# Substitutions in a minibinder against a Bacillota helix-turn-helix protein

The target is a DNA-binding helix-turn-helix protein from Bacillota.

Target sequence: MTQMQIGSVIRKYRKECGLTQEEMAKRLGVTTPAVNKWENGNTNPDIELLAPIARLLHISLDTLLSFQEKLTDMEIETLIRQMGDKLEKEGFEKTYEWAVQITKKYQNCNMLIWQIAVMLDAGRITGACGNPEQYDEQINAWYEMVLQDENEEIQYHAADSLFGFYLRKKNMWQQKNI

Starting binder: MWGAMEEIFLPPLRSEDEEIREIAAEALRRIEEETEDPVIRNIAYMFLYIYRVLSRKMRERRRRRRR

The predicted pose of the binder on its target:
Amino acid sequence: MTQMQIGSVIRKYRKECGLTQEEMAKRLGVTTPAVNKWENGNTNPDIELLAPIARLLHISLDTLLSFQEKLTDMEIETLIRQMGDKLEKEGFEKTYEWAVQITKKYQNCNMLIWQIAVMLDAGRITGACGNPEQYDEQINAWYEMVLQDENEEIQYHAADSLFGFYLRKKNMWQQKNI
Amino acid sequence: MWGAMEEIFLPPLRSEDEEIREIAAEALRRIEEETEDPVIRNIAYMFLYIYRVLSRKMRERRRRRRR
């Protein structure tokens, strides 16, 4: 387990709170470079700062330390199979709405988020959605969020998918059915 | 991983030749059944999803041509 995920959690929730690194540092009584080093994974916050950081970001210590339950590989596999079934039976739009809710529910599980995005791309490849460009912003946002993971294998998956997404956008998504 | 599998499997899965599509699908089924990596298993599943949808569309197009 990559135990030093504190930095990516800090960056994620700092941005959600609308704080710059400088503003966060000022409120915590530390330097801006210290916050930057935490977020890049170079150093961890001192243990006495963990509770103040969690309070500032409006999250629990469990969330800050990534102690939240993560989905197993088997559970992810089951969800992706359910998603494929929904694509075939309920259509792209309803499946997309479901995917948005699932990614909010499991927002700390980048392996799931990545595979959900890729499955939606599989649906777009088949022409299952009438206006594929409508979903560009959200799917890109998911890939970019996963790209921030500290695990190099997960980063590679996101980078690989993002590259393929832009290539397909130029060549395939813009074609209209006749 | 997706990118590499896309380069290998998407072209034959888009073939108008049903036999070529079935060859690609059979390779994907073997990967899905034999791999110990759950990520690779799911990627194979996603390409099999593409196979099912594209094959259905091509059968419908062929039926319209015969009429």

All structures and binding effects here are computed estimates, untested by experiment.

## Mutant 1: p.Glu6Ala, p.Arg41Pro, p.Arg52Ala, p.Lys57Arg

What happens when four charged binder residues are replaced?

Prediction: Binding is far weaker than for the starting design, which remains the current lead. Originally, Glu6, Arg41 and Arg52 form salt bridges with target Arg168, Glu77 and Glu88, respectively, and Lys57 hydrogen-bonds to the backbone of target Thr126. The mutant cannot be placed reliably. Lost charge pairs and a proline distorting helix 3 are both plausible causes.

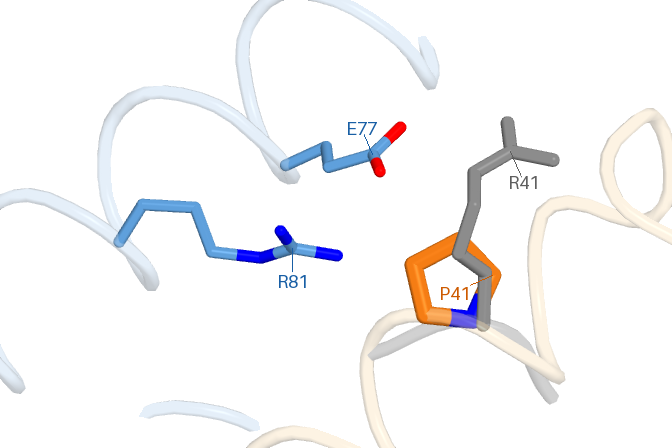
The p.Arg41Pro substitution, overlaid on the earlier pose near target Glu77 and Arg81, with the old side chain gray, the new one orange and target residues blue. The close-ups each come from a single predicted structure, whose polar contacts are dashed; the text goes by what most predictions agree on, which may be fewer bonds.

## Mutant 2: p.Ala27Glu, p.Tyr45Phe, p.Ile50Met, p.Arg67Gln

How do two interface substitutions fare alongside two peripheral ones?

Prediction: The set is beneficial, and this mutant becomes the current lead. Phe45 loses tyrosine's hydrogen bond to the backbone of target Arg81 but still lies against target Ile80, Arg81, Gly84 and Met119, suggesting that the ring matters more than the hydroxyl. Met50 keeps isoleucine's contacts with target Ala122 and Thr126 while leaving Ile125. Binder positions 27 and 67 make no lasting contact before or after. No substitution can be credited alone.

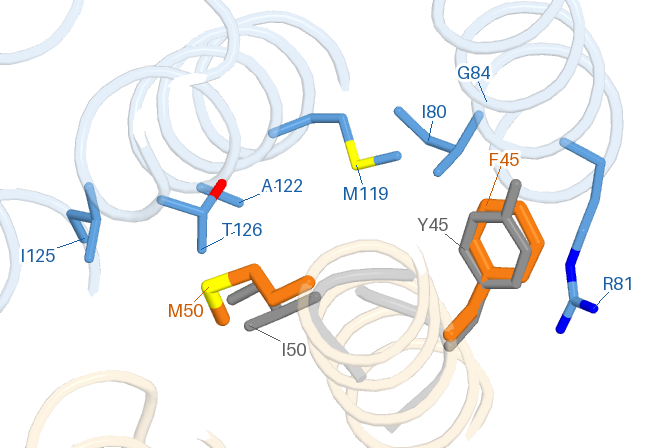
The p.Tyr45Phe and p.Ile50Met substitutions among target Ile80, Arg81, Gly84, Met119, Ala122, Ile125 and Thr126.

## Mutant 3: p.Met46Leu

Can leucine stand in for methionine in binder helix 3?

Prediction: The substitution is strongly deleterious and is dropped. Met46 nestles against target Gln115, Val118 and Met119, whereas the leucine mutant has no dependable bound structure. Both residues are hydrophobic, so shape probably matters: a flexible, unbranched chain may fit where a branched one cannot.

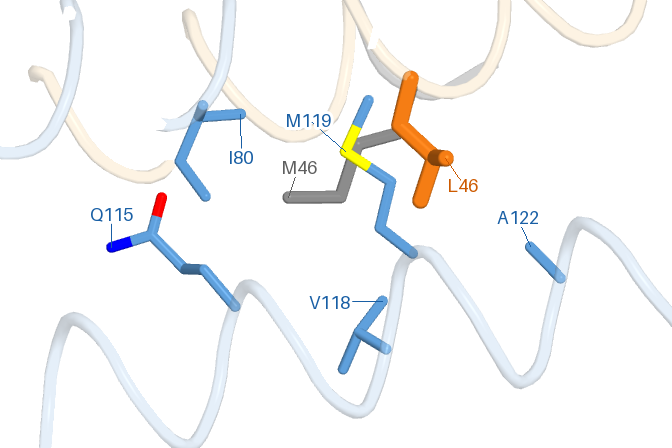
The p.Met46Leu substitution beside target Ile80, Gln115, Val118, Met119 and Ala122.

## Mutant 4: p.Leu54Thr

What does a smaller, more polar residue do at binder position 54?

Prediction: Affinity is lower, so leucine stays. Leu54 rests on target Thr126, a contact threonine does not maintain. The binder also shifts: its Trp2 moves from target Val118 to Met111, Trp114 and Gln115, while its Gly3 and Arg14 lose hydrogen bonds to target Asp160 and Ile125. Leucine's nonpolar reach may help set the binder's orientation.

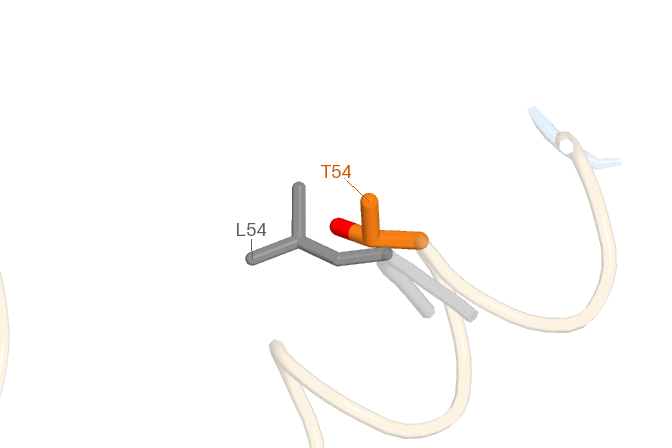
The p.Leu54Thr substitution, with the earlier binder superimposed on the new pose.

## Mutant 5: p.Arg14Val

How does valine compare with arginine in binder helix 1?

Prediction: This mutant scores far below the current lead and is set aside. Arg14 donates a hydrogen bond to the backbone of target Ile125, while valine makes no stable contact. That loss need not be the cause, since valine branches close to the backbone and may destabilize the helix.

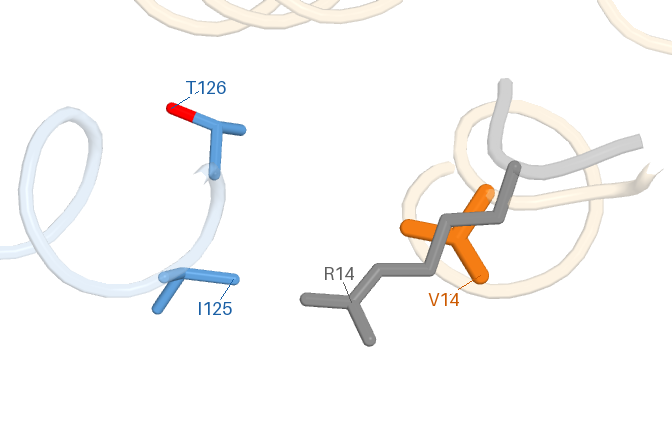
The p.Arg14Val substitution near target Ile125 and Thr126.

## Mutant 6: p.Phe45Lys

What if lysine replaces the ring at binder position 45?

Prediction: Binding is severely impaired, and phenylalanine is retained. The ring covers target Ile80, Arg81, Gly84 and Met119; with lysine, no convincing complex emerges. The substitution probably sacrifices broad nonpolar packing while bringing a positive charge near target Arg81.

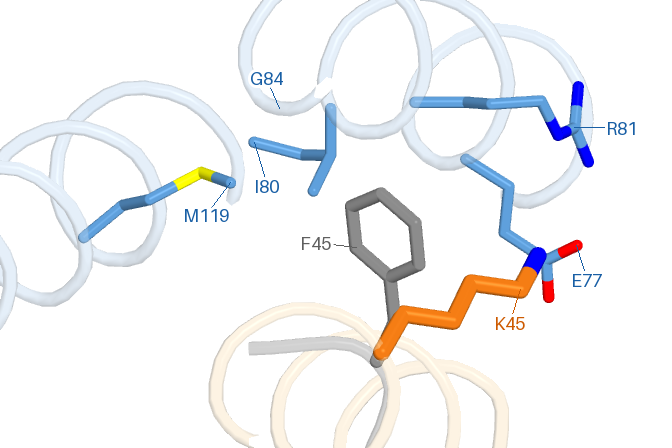
The p.Phe45Lys substitution with target Glu77, Ile80, Arg81, Gly84 and Met119.

## Mutant 7: p.Gly3Leu

What follows from adding a side chain at binder position 3?

Prediction: Affinity is higher, making this mutant the current lead. Glycine offers only a backbone hydrogen bond to target Asp160. Leucine preserves it and adds packing against target Asp160, Phe163 and Gly164. The extra buried surface likely explains the predicted gain, perhaps helped by leucine's greater preference for helices.

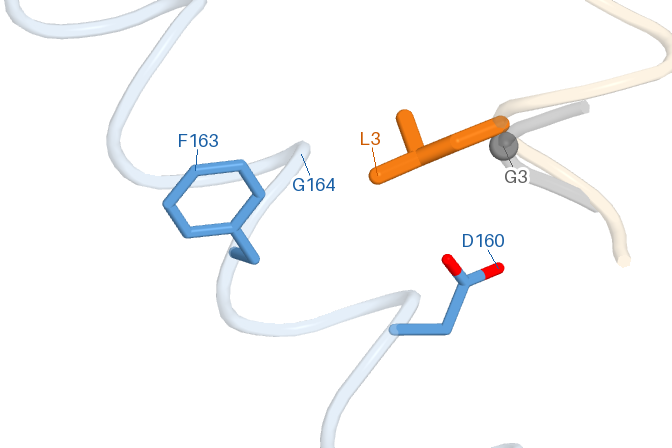
The p.Gly3Leu substitution beside target Asp160, Phe163 and Gly164.

## Mutant 8: p.Glu32Gln, p.Arg41Leu, p.Phe45Tyr, p.Lys57Tyr

How does the binder respond to removing three charges and restoring Tyr45?

Prediction: Binding is weaker, and the current lead stands. Gln32 loses the salt bridge to target Arg81, and Leu41 touches target Glu77 without arginine's charge pairing. Tyr45 keeps target Ile80 and Arg81 but loses Gly84 and Met119. Tyr57 leans on target Ile125, replacing lysine's hydrogen bonds to the target backbone at Thr126 and Gly127. The binder shifts too, relocating its Trp2. The lost salt bridges may contribute, but their effect is not isolated.

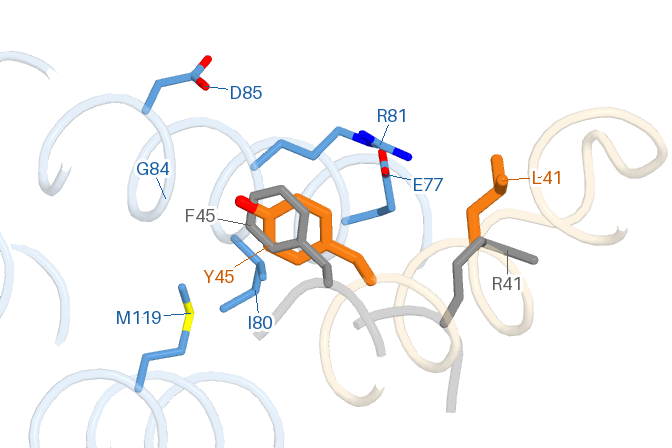
The p.Phe45Tyr and p.Arg41Leu substitutions near target Glu77, Ile80, Arg81, Gly84, Asp85 and Met119.

## Mutant 9: p.Leu3Arg, p.Glu7Gln, p.Ile43Leu

What does arginine at binder position 3 do alongside two milder substitutions?

Prediction: The combination is roughly neutral and is not adopted. Arg3 retains the backbone hydrogen bond to target Asp160 and the packing against Asp160 and Phe163. It loses target Gly164 but gains a salt bridge to Asp160, possibly an even trade. Binder position 7 still has no steady partner, and Leu43 meets target Trp114 as isoleucine does.

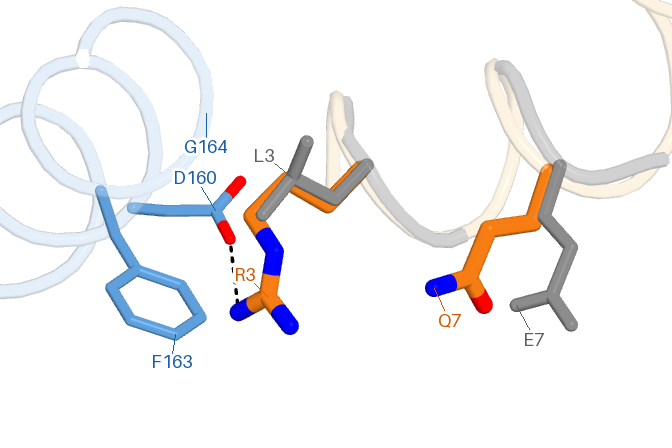
The p.Leu3Arg and p.Glu7Gln substitutions with target Asp160, Phe163 and Gly164.

## Mutant 10: p.Leu3Glu, p.Asn42Gln, p.Phe45Leu, p.Leu54Ile

What comes of altering four of the binder's contact residues?

Prediction: Affinity is much lower, so none is kept. In the current lead, Asn42 fits against target Glu77 and Ile80 and hydrogen-bonds to Gln115. The mutant's placement is uncertain, leaving several possible causes. Glutamine may be too long for that site, Glu3 may repel target Asp160, and Leu45 and Ile54 may fill their sites less well.

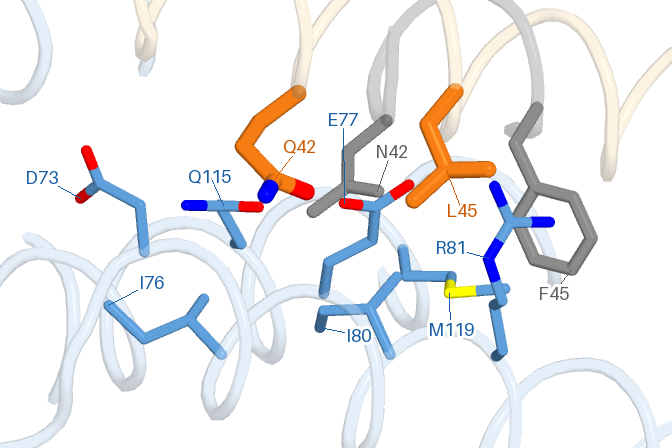
The p.Asn42Gln and p.Phe45Leu substitutions among target Asp73, Ile76, Glu77, Ile80, Arg81, Gln115 and Met119.

## Mutant 11: p.Arg41Lys, p.Met46Gln, p.Lys57Arg

How does glutamine at binder position 46 fare with two charge-preserving swaps?

Prediction: Together they greatly impair binding and are discarded. No trustworthy pose shows whether Lys41 still pairs with target Glu77, or whether Arg57 reaches target Thr126 and Gly127. A polar amide facing target Val118 and Met119 is a reasonable suspect given the sensitivity seen with p.Met46Leu, though the other swaps may contribute.

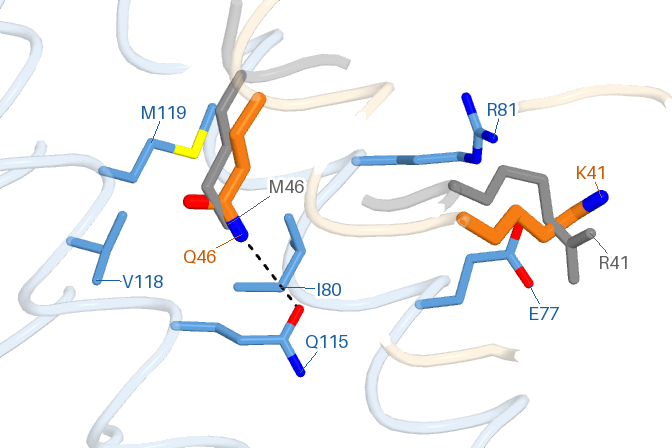
The p.Met46Gln and p.Arg41Lys substitutions near target Glu77, Ile80, Arg81, Gln115, Val118 and Met119.

## Mutant 12: p.Leu3Ser, p.Arg52Tyr, p.Val53Lys, p.Leu54Ser

What if three nonpolar binder residues turn polar and Arg52 becomes tyrosine?

Prediction: The mutant scores far below the current lead, which is unchanged. Its binding mode is unresolved. The small serines probably forfeit leucine packing around target Phe163 and Thr126, and lysine brings charge to where Val53 touches target Thr126 and Ala128. Tyrosine also cannot reproduce the salt bridge to target Glu88.

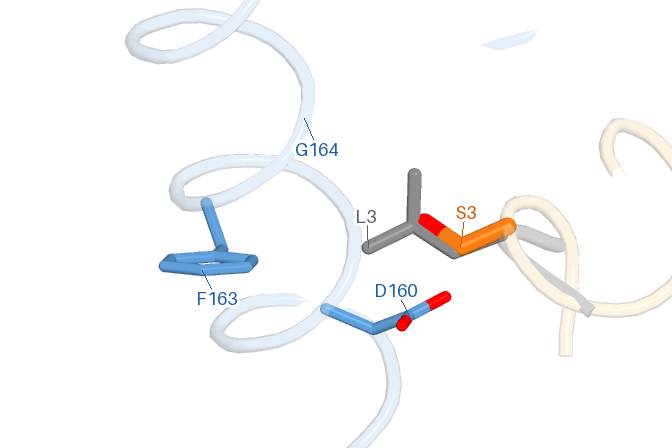
The p.Leu3Ser substitution, overlaid on the earlier pose beside target Asp160, Phe163 and Gly164.

## Mutant 13: p.Arg14Gln

Can glutamine take arginine's place at binder position 14?

Prediction: Binding is about the same, and the current lead keeps arginine. Like valine, glutamine loses the hydrogen bond to target Ile125, so that bond appears dispensable. Glutamine's better fit to a helix may explain the contrast, although this binder also carries Leu3, which the valine mutant lacks.

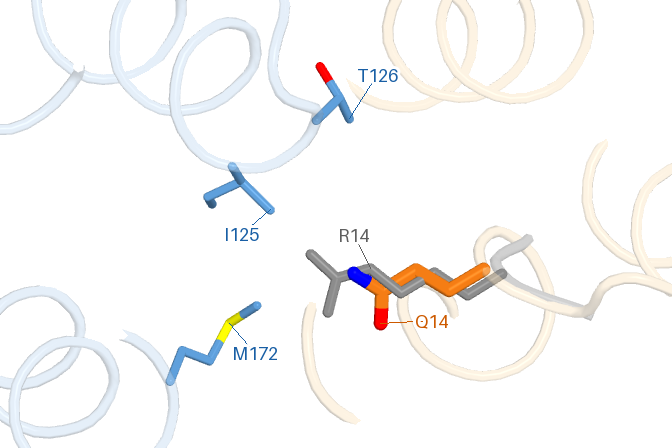
The p.Arg14Gln substitution near target Ile125, Thr126 and Met172.

## Mutant 14: p.Ile23Ala, p.Glu26Arg, p.Ile43Val

What results from trimming two binder isoleucines and reversing a charge?

Prediction: Binding is stronger, and all three substitutions enter the current lead. Positions 23 and 26 in helix 2 have no persistent target contact in either form, and Val43 only grazes target Trp114, against which isoleucine packs. The contacts do not explain the predicted gain.

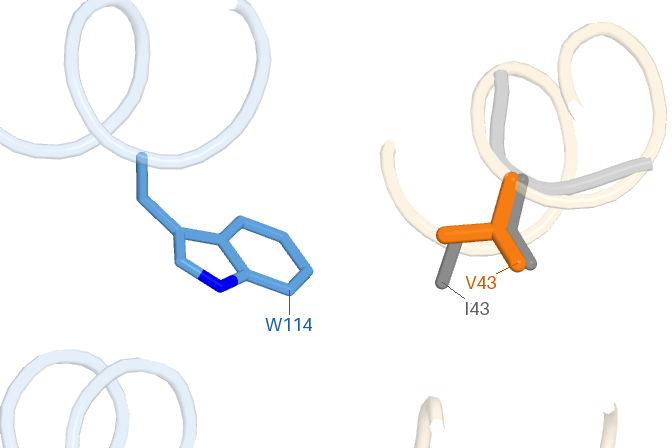
The p.Ile43Val substitution beside target Trp114.

## Mutant 15: p.Glu32Ile

How does a hydrophobic residue suit binder position 32?

Prediction: The substitution is deleterious, so glutamate remains. Glu32 forms a salt bridge from helix 2 to target Arg81, which isoleucine hardly reaches. Binder Leu10 and Tyr49 gain contacts with target Ile125 and Glu88, respectively, while binder Phe45 loses target Met119. The charge pair seems useful, consistent with mutant 8.

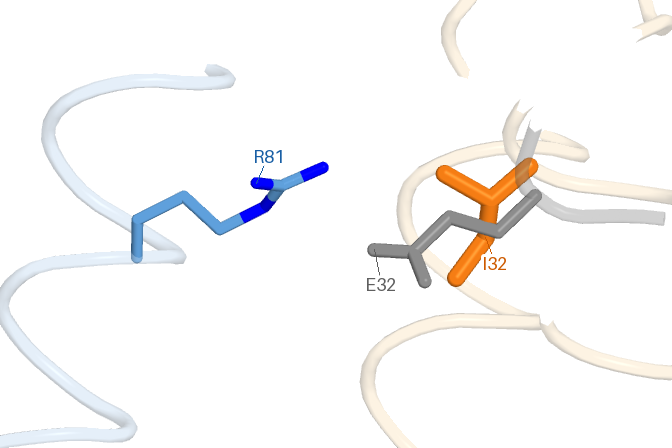
The p.Glu32Ile substitution beside target Arg81.

## Mutant 16: p.Asn42Asp, p.Tyr49Trp, p.Leu54Phe

What do an acid and two larger side chains do in binder helix 3?

Prediction: Affinity is far lower, and the current lead is kept. No reliable complex emerges, so the causes are uncertain. Unlike neutral asparagine, Asp42 may repel neighboring target Glu77. Tryptophan may crowd the site where Tyr49 meets target Leu87, Met119, Ala122 and Gly123, and phenylalanine may fit target Thr126 less well than Leu54 does.

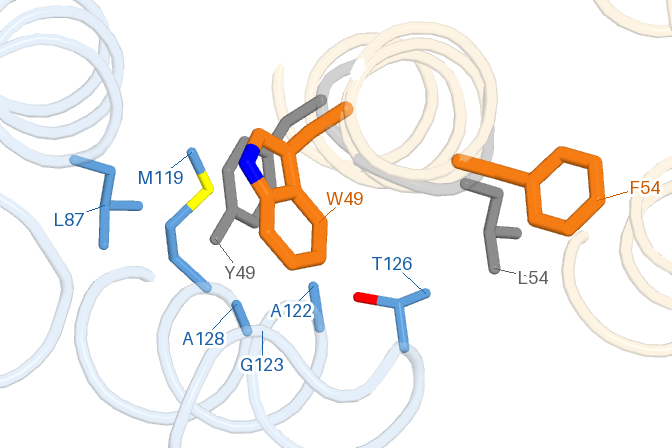
The p.Tyr49Trp and p.Leu54Phe substitutions, overlaid on the earlier pose among target Leu87, Met119, Ala122, Gly123, Thr126 and Ala128.

## The resulting design

Mutant 14 is the best overall, with a confidently modeled interface and much higher predicted affinity than the start. It carries p.Gly3Leu, p.Ile23Ala, p.Glu26Arg, p.Ala27Glu, p.Ile43Val, p.Tyr45Phe, p.Ile50Met and p.Arg67Gln.

Final binder: MWLAMEEIFLPPLRSEDEEIREAAARELRRIEEETEDPVIRNVAFMFLYMYRVLSRKMRERRRRRRQ

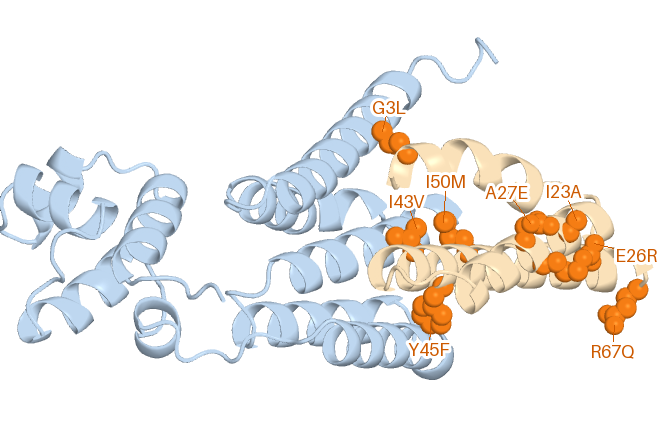
The final complex, with the target pale blue, the binder pale orange and side chains that differ from the start as orange spheres.

## What this target wants from a binder

The predictions favor a largely nonpolar face on binder helix 3: an aromatic ring at 45 against target Ile80 and Met119, methionine at 46 against target Val118 and Met119, and leucine at 54 on target Thr126. Binder Asn42, Tyr49, Met50 and Val53 complete this face, although none is tested alone. In helix 1, position 3 favors a side chain long enough to reach target Phe163 while its backbone bonds to target Asp160.

Around this core, binder Glu6, Glu32, Arg41 and Arg52 pair with target Arg168, Arg81, Glu77 and Glu88, with the clearest support for the acid at 32.

The predictions argue against Val14, Ile32, Lys45, Leu46 and Thr54 in the binder. More tentatively, combined substitutions suggest avoiding proline within helix 3, acids facing target Glu77 or Asp160, and polar or oversized replacements on the nonpolar face.